# Tuning a nanobody against MinC

The target was the septum site-determining protein MinC from Buchnera aphidicola, possibly just one domain of it. The binder was a 118-residue nanobody.

Target sequence: MKDFEKKISQNYFLKTLILDYPIRSGQQIYSNNSDLVINNHVNYGAELISDGNVHIYGKVRGKVLAGVKGDKNSQIFCSNFNPELIAISGKYMLTDQIPKKFLGKSVNVTLRDDTLCIKLLK

Starting nanobody: QVQLVESGGGLVQPGGSLRLSCVDSRSISSLLFANWYRQAPGKERELVAALIRNFPPAYADSVKGRFTISRDNAKNTVYLQMRDLKPEDTAVYYCNLSDLKGIGDGPWGQGTQVTVSS

Structure prediction before any mutation:
């Protein structure tokens, strides 16, 4: 089934979904064919899901999934990184798989050669 | 209003197996996410398995190879098959299902107790 491939060139141009409120435990946010920006904290048990990039300008303690329809070029940006799970295009890390040096830090997460790469943002 | 019901927990010996079930009172025909969390006494709730539409299932390292998350779309039921259970798996297990209707709260159930006695 062509589950995650809509025509990128035709459906990708939706405006970024920008949320300024704290994302509560148990909330699910899906940004359909658009990037997602959270200008606040994300509690444990919350799920941020985007067909594109995800930016969190706050403490993230929930799940962050970018490029969920298969866009391997999607990225995650977080100013205080403490997630339950991060994923880009089906490649994932749970908290116990994240090197401790990145926890609580400002980071960028990318997918390179099917491997999640976490880098400190200075 | 909306209620998840977890079931299938119990008391087992180390090395034993259990299958947990999670049913939502709402009919959710196109799930994007299904999650199993656990919370041991004195610890924070942790994600142990996630089923993501179109992606391979995700597992914490502590359960990888022993737990399998799955779903039966006809029954709107998500399962956690647990094998080779260990005392450290003792916890209350919670599920959380998402169909992503936009911004809103996801439901939490009461959980189901799993106890692995050594």
């Amino acid at each position: 089934m062509k589950d995650f491939e809509k025509k990128i060139s035709q459906n990708y141009f939706l405006k970024t979904l920008i949320l300024d409120y704290p994302i509560r435990s148990g909330q699910q946010i899906y940004s359909n064919n658009s990037d997602l920006v959270i200008n606040n904290h994300v509690n444990y048990g919350a799920e941020l899901i985007s067909d594109g990039n995800v930016h969190i300008y706050g403490k993230v303690r929930g799940k962050v999934l970018a490029g969920v329809k298969g866009d391997k070029n999607s990225q995650i940006f977080c100013s205080n990184f403490n997630p339950e799970l991060i994923a880009i295009s089906g490649k994932y890390m749970l908290t116990d798989q994240i090197p401790k040096k990145f926890l609580g830090k400002s980071v960028n997460v990318t997918l390179r050669d099917d491997t999640l790469c976490i880098k400190l943002l200075k | 209003q909306v209620q998840l019901v977890e079931s299938g927990g119990g008391l087992v010996q180390p090395g034993g197996s259990l299958r947990l079930s999670c049913v939502d009172s709402r009919s959710i025909s196109s799930l994007l996410f299904a999650n199993w969390y656990r919370q041991a006494p004195g610890k924070e709730r942790e994600l142990v398995a996630a089923l993501i539409r179109n992606f391979p299932p995700a597992y914490a390292d502590s359960v990888k190879g022993r737990f399998t998350i799955s779903r039966d779309n006809a029954k709107n039921t998500v399962y956690l098959q647990m094998r080779d259970l260990k005392p450290e798996d003792t916890a209350v297990y919670y599920c959380n299902l998402s169909d992503l209707k936009g911004i809103g709260d996801g439901p939490w159930g009461q959980g189901t107790q799993v106890t692995v006695s050594s």

Residues are numbered sequentially along each chain, not by an antibody scheme. Every structure and verdict here comes from computed predictions, with no affinity measured.

The starting nanobody used all three CDRs and part of its framework. Its CDR3 ran alongside MinC's G26 and Q28, joined to them by backbone hydrogen bonds. In CDR1, F33 lay against the target's E47, I49 and L65, while CDR2 reached toward target V68, S89, G90 and Y92. Framework residues met MinC's K63, E84 and a helix carrying D96 and Q97. This design was the first running best.

## 1. S98L/G102Q/D105I

These three CDR3 mutations were predicted to be damaging. In the starting nanobody, S98 rested against MinC's Q28, G102 grazed the same residue, and D105 formed a salt bridge with target R24. Isoleucine cannot make that charge pair, and the other two mutations added bulk near Q28. The variant could not be placed reliably, leaving the cause open.

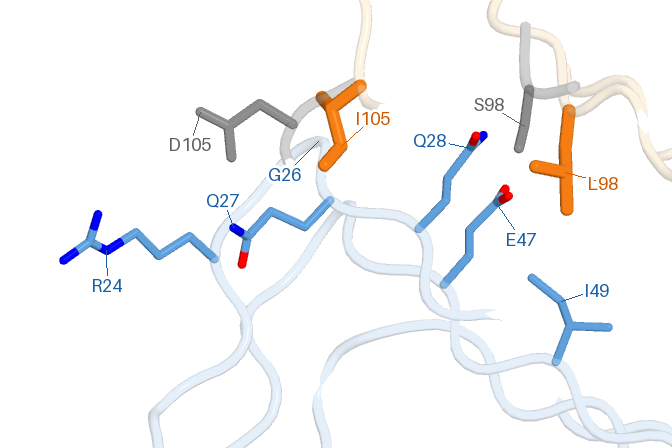
S98L and D105I near MinC's R24, Q28 and E47, with old side chains in gray, new ones in orange and target residues in blue. In every panel, a dashed line is a polar contact in that particular model; the text goes by what most predictions agree on, which may be fewer bonds.

## 2. N35Q/F55L/D105N

By the model, this variant was less likely to bind than the start. The binder's N35 had hydrogen-bonded to MinC's E47, F55 had covered target V68, S89 and G90, and D105 had paired with R24. Lengthening an amide, removing a ring and neutralizing a charge could each have hurt, and no clear binding mode emerged to separate them.

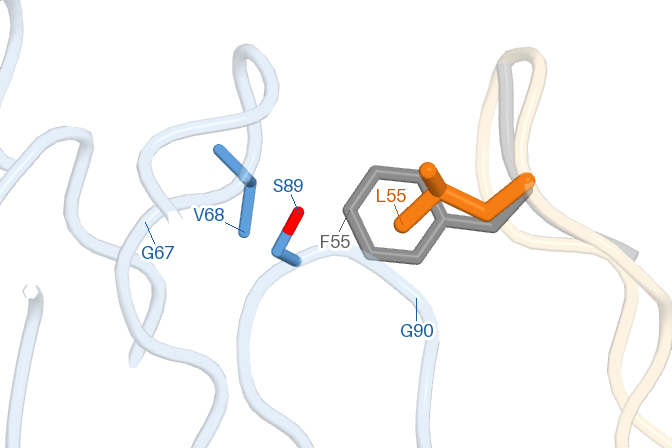
F55L beside MinC's V68, S89 and G90.

## 3. A58W/L100W/I103Y

Adding three aromatic rings was predicted to be damaging. The original side chains already had partners on MinC: A58 against Y92, L100 against Y30, and I103 against L19 and I29. The rings may have been too large for these spots, though the variant's placement was too uncertain to show a clash.

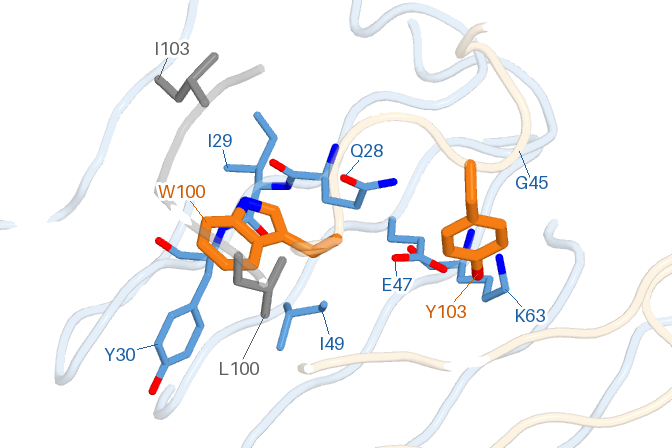
I103Y and L100W, overlaid on the earlier pose, near MinC's Q28, I29 and Y30.

## 4. F33Q/S98T

The model rated this pair less likely to bind. Glutamine replaced the CDR1 ring that had covered MinC's I49 and L65, while threonine added a branch next to target Q28. No dependable complex resulted. Putting a polar group on that hydrophobic patch is a plausible cause, but S98T may have contributed.

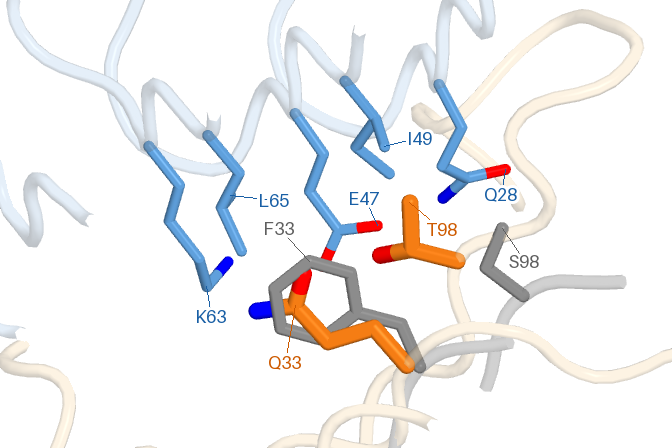
F33Q and S98T, overlaid on the earlier pose, near MinC's Q28, E47, I49 and L65.

## 5. F55G/S98K

This combination was predicted to be damaging. Glycine stripped away the CDR2 side chain that had met MinC's V68, S89 and G90, and lysine put a long, charged chain where a small serine had touched target Q28. With the variant's position unresolved, either change could have been responsible.

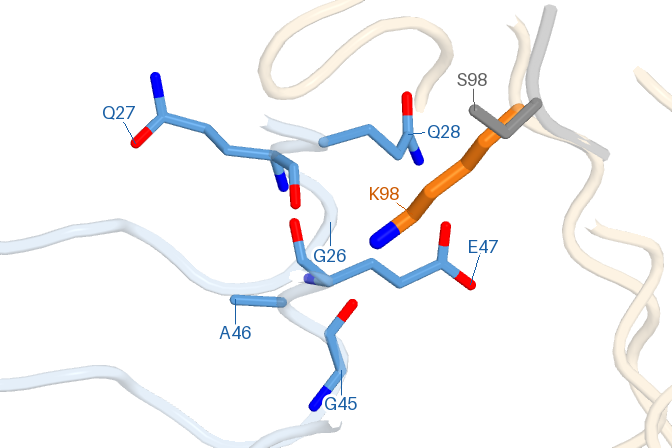
S98K, overlaid on the earlier pose, near MinC's Q28 and E47.

## 6. F33N/N54I/L100Y

These mutations left the nanobody less likely to bind, by the model. Its N54 had no lasting target contact, but F33 had covered MinC's E47, I49 and L65, and L100 had leaned on Y30. The new interface was unresolved. As in variant 4, a polar replacement for F33 accompanied a setback, suggesting that the ring mattered.

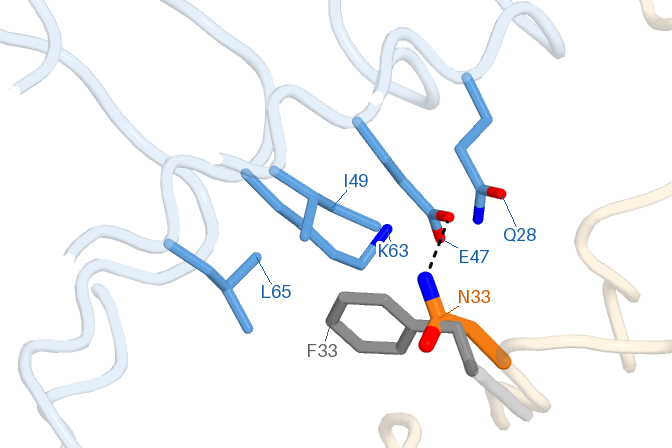
F33N near MinC's E47, I49 and L65.

## 7. I52L

This single CDR2 mutation was predicted to be advantageous and became the running best. Isoleucine had touched only MinC's L65. Leucine kept that contact, added target V68 and Y92, and made a backbone hydrogen bond to Y92. Over in CDR3, G102 gained a backbone bond with the target's Y30.

The two side chains are the same size, but leucine branches one carbon farther from the backbone. That shape probably suited this hydrophobic patch better.

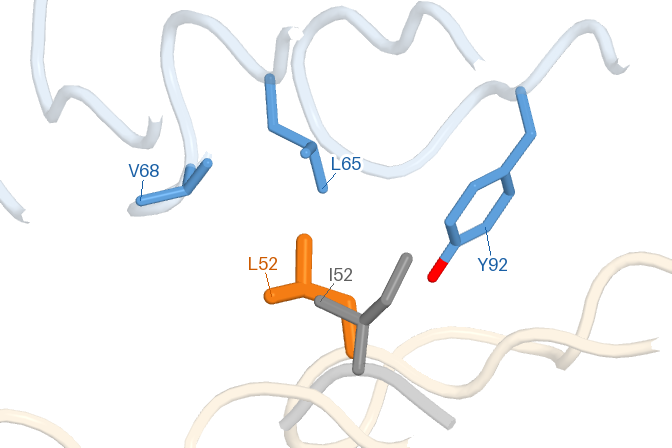
I52L against MinC's L65, V68 and Y92.

## 8. D105N

Against the new running best, D105N was predicted to be severely damaging. Asparagine resembles aspartate in shape but lacks the charge for its salt bridge with MinC's R24, and the model no longer found a convincing fit. The charge pair may have helped hold this version of CDR3, although that would not make it necessary in every design.

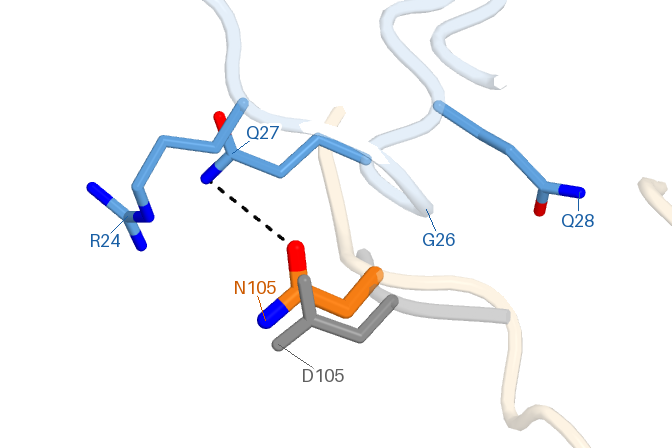
D105N near MinC's R24, G26 and Q27.

## 9. F55Y/G106S

The model judged this variant more likely to bind, and both mutations were carried forward. The binder's F55 had rested on MinC's S89 and G90. Tyrosine kept those contacts, touched target V68, and hydrogen-bonded to the backbone of V68 and G70. In CDR3, S106 retained glycine's backbone bond with target G26.

Loops often leave backbone groups free for a hydroxyl to reach, so tyrosine offers the likelier explanation, though it was not tested alone.

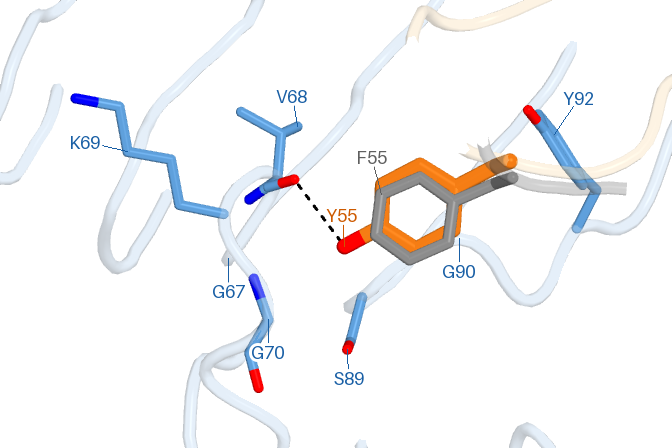
F55Y among MinC's V68, G70, S89 and G90.

## 10. N35M/Y55M/L97V

The predicted damage from this trio was large. Methionine could replace neither N35's hydrogen bond to MinC's E47 nor Y55's bonds to the target's V68 and G70. The binder's L97 had bonded to target Q28 through its backbone, which valine might have shifted. No reliable complex was found, so the losses could not be separated.

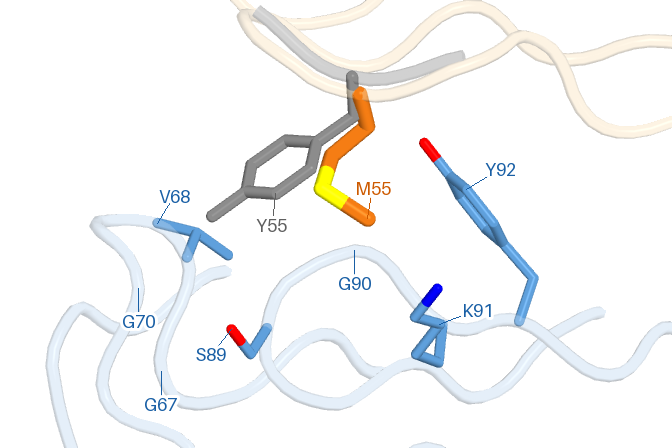
Y55M, overlaid on the earlier pose, near MinC's V68, G70, S89 and G90.

## 11. N54G

N54G was predicted to be tolerated, with about the same result as the running best, and was not kept. Neither side chain at this CDR2 position held a contact with MinC, which probably explains the indifference.

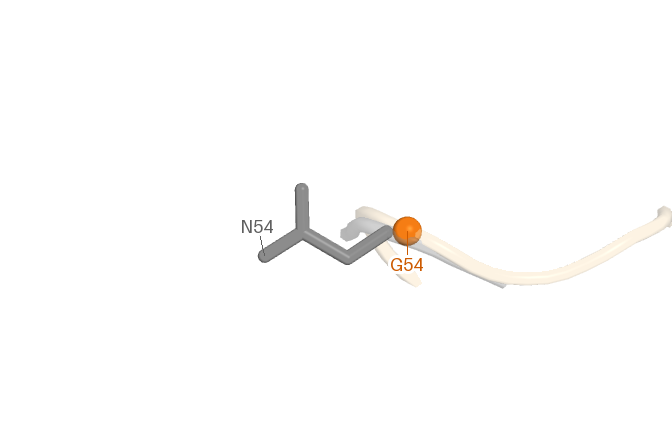
N54G, with no target residue close enough to draw.

## 12. S29E

The modelled likelihood of binding hardly moved, so the running best stayed. Both serine and glutamate at this CDR1 position remained clear of the target. The binder's S106 picked up a contact with MinC's Q28, without evident benefit.

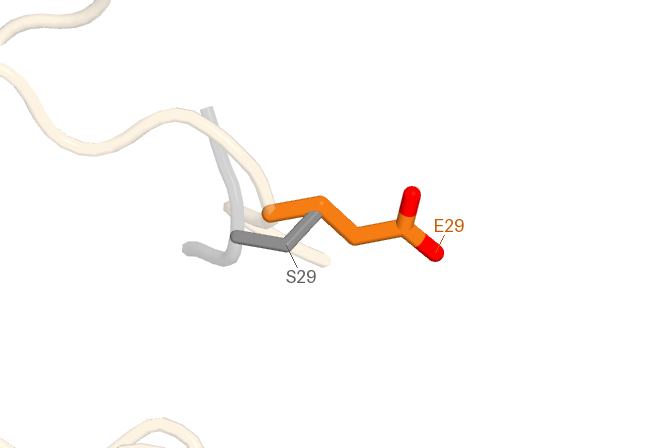
S29E, with no target residue near enough to show.

## 13. N96T/D99E/D105Y

This CDR3 variant was predicted to be advantageous and took over as the running best. The binder's N96 had brushed MinC's Q28, E47 and K63, whereas threonine brushed only E47. E99 came just within reach of target Q28, where aspartate had made no lasting contact.

The clearest change was at binder position 105. By this stage D105 no longer showed its salt bridge and only skimmed MinC's G26 and Q27, while tyrosine lay firmly against both. A broad ring may have served better than an unpaired charge, but the credit belongs to the trio.

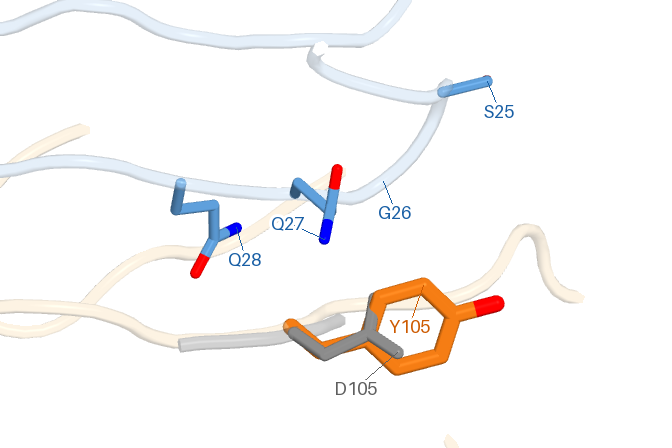
D105Y beside MinC's G26 and Q27.

## 14. L32G

L32G made binding less likely, by the model, and was dropped. This CDR1 leucine had touched MinC's I49, and glycine made no lasting contact. The binder's L52 also lost its backbone bond to target Y92. Glycine's flexibility may have loosened the loop next to F33, with effects beyond the missing contact.

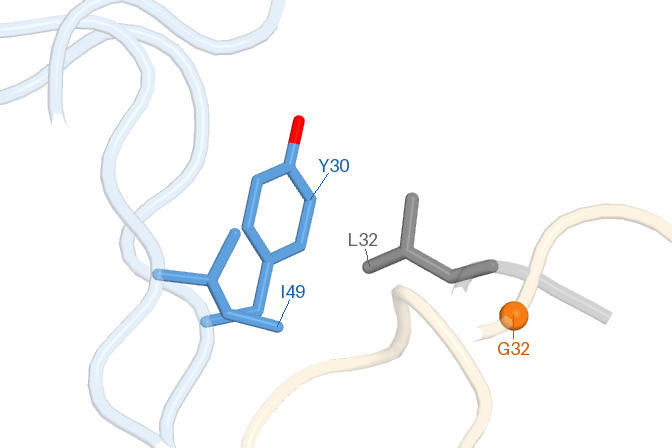
L32G near MinC's Y30 and I49.

## 15. L32E

Glutamate at the same position was predicted to be advantageous, giving a new running best. It too gave up leucine's contact with MinC's I49 and found no steady partner, so the contacts do not explain the gain. The comparison does suggest that glycine's problem lay in something other than losing I49.

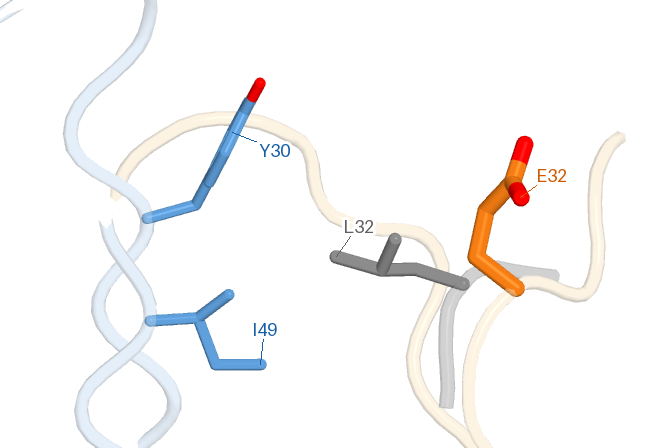
L32E near MinC's Y30 and I49.

## 16. L52Y/Y55R/Y59W

By the model, this variant was far less likely to bind. The binder's L52 had sat against MinC's V68, Y55 had bonded to that residue's backbone while covering S89 and G90, and Y59 had made a backbone bond to target Q97. Two bulkier rings and a new charge may have overwhelmed a close fit, but the complex was too uncertain to tell.

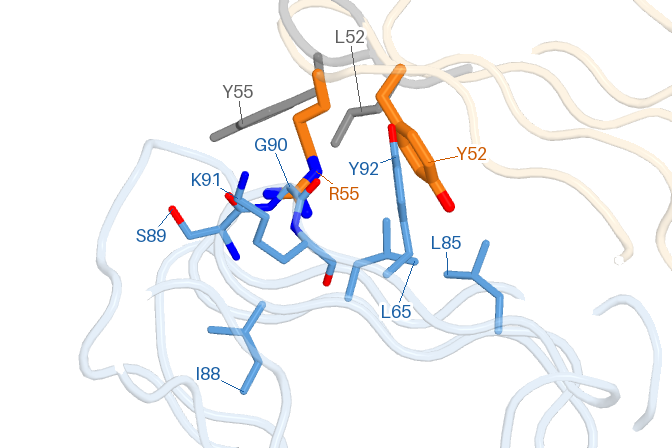
Y55R and L52Y, overlaid on the earlier pose, near MinC's L65, S89, G90 and Y92.

## 17. N35K

On its own, N35K was predicted to be severely damaging. Asparagine had hydrogen-bonded to MinC's E47 while lying against K63. Lysine might in principle pair with the glutamate, but it is longer and would bring a positive charge next to the target's own lysine. The model could not seat it convincingly. Together with the glutamine and methionine variants, this suggests a site suited to a short, neutral, polar side chain.

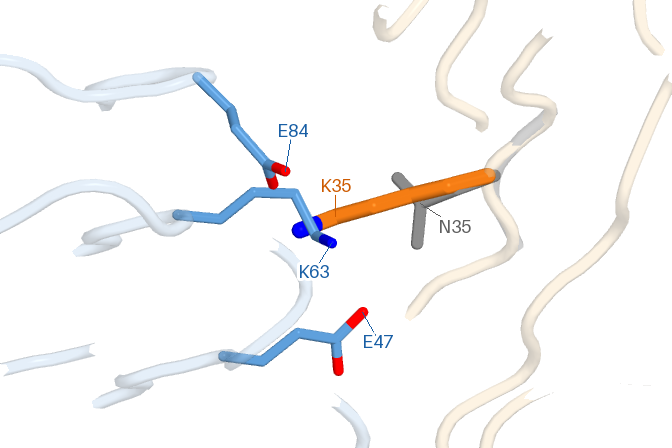
N35K, overlaid on the earlier pose, near MinC's E47, K63 and E84.

## 18. K101M/G104L

This CDR3 pair was much less likely to bind, by the model. Yet M101 grazed MinC's Y30 just as lysine had, and L104 kept glycine's backbone bond with target Q28. The binder's S98 traded its hydrogen bond to Q28 for a simple contact, and I103 gained a contact with target L19. The lost bond may have mattered, but these small shifts hardly explain so large a drop.

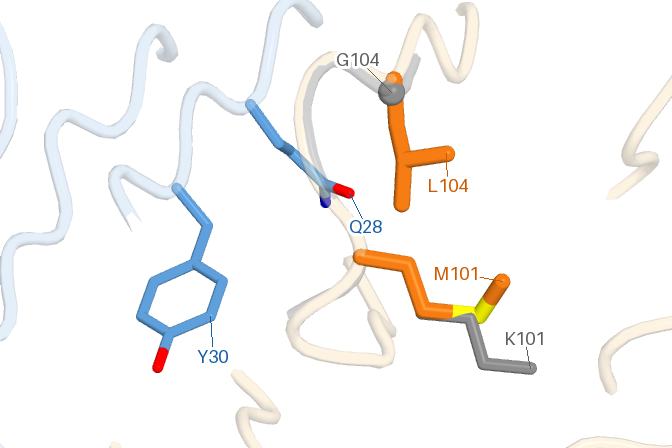
G104L and K101M near MinC's Q28 and Y30.

## 19. L31I/R53K/G104R

These mutations were predicted to be advantageous, and all three were kept. Binder positions 31 and 53 had no lasting target contact before or after. R104 preserved the backbone bond with MinC's Q28, while I103 gained a contact with target L19. Framework D61 no longer pressed against target Q97.

The L19 contact also appeared in variant 18, so the contacts offer no clear reason for the gain. Position 104 evidently had room for a large side chain, perhaps favoring a polar one.

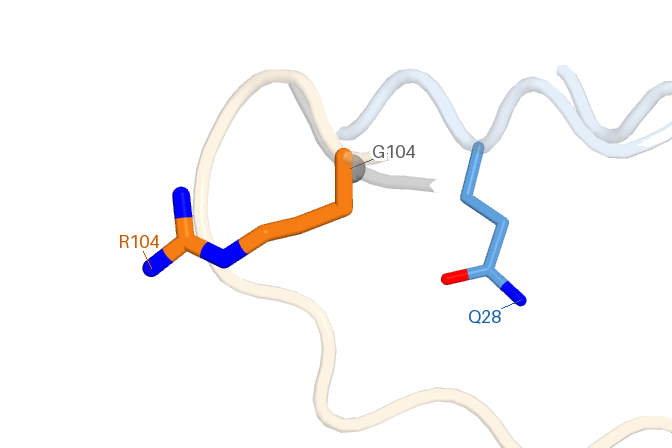
G104R beside MinC's Q28.

## What MinC wants from a binder

Variant 19 was the best design overall. It was far more likely to bind than the start, by the model, and its interface was predicted with confidence. It carried L31I/L32E/I52L/R53K/F55Y/N96T/D99E/G104R/D105Y/G106S.

Final nanobody: QVQLVESGGGLVQPGGSLRLSCVDSRSISSIEFANWYRQAPGKERELVAALLKNYPPAYADSVKGRFTISRDNAKNTVYLQMRDLKPEDTAVYYCTLSELKGIRYSPWGQGTQVTVSS

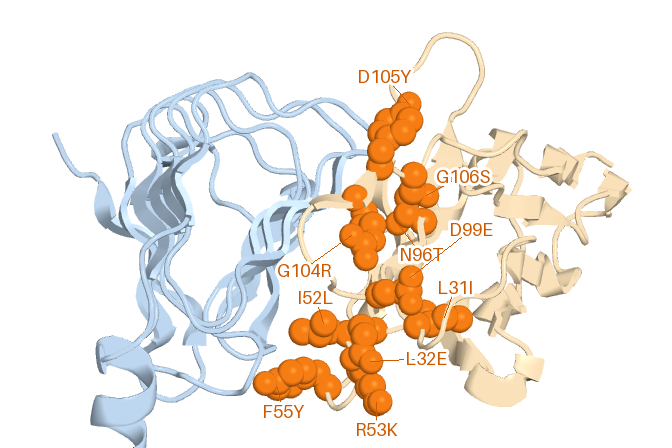
The final complex, with MinC in pale blue, the nanobody in pale orange and side chains that differ from the start as orange spheres.

The predictions favor a CDR3 that pairs its backbone with MinC's G26, Q28 and Y30, here through binder positions 106, 104 and 102. Around that pairing, they favor a small hydrogen-bonding S98 near target Q28 and E47, and aliphatic L100 and I103 against target Y30, I49, L19 and I29. Tyrosine at 105 suited MinC's G26 and Q27, though it arrived with other mutations.

Elsewhere, the model favors the binder's F33 ring over target I49 and L65, leucine at 52 beside target V68, and tyrosine at 55 to reach the backbone of the target's V68–G70 loop. Short, neutral N35 and framework Y37 serve MinC's charged cluster of E47, K63 and E84, while Y59 and D61 hydrogen-bond to its helix.

The clearest predicted liabilities, each tested alone, were lysine at binder position 35, glycine at 32, and asparagine in place of a salt-bridged D105. With less certainty, since these came in combinations, the predictions also argue against polar residues at 33, nonaromatic residues at 55, and extra bulk at 52, 58, 98, 100 or 103.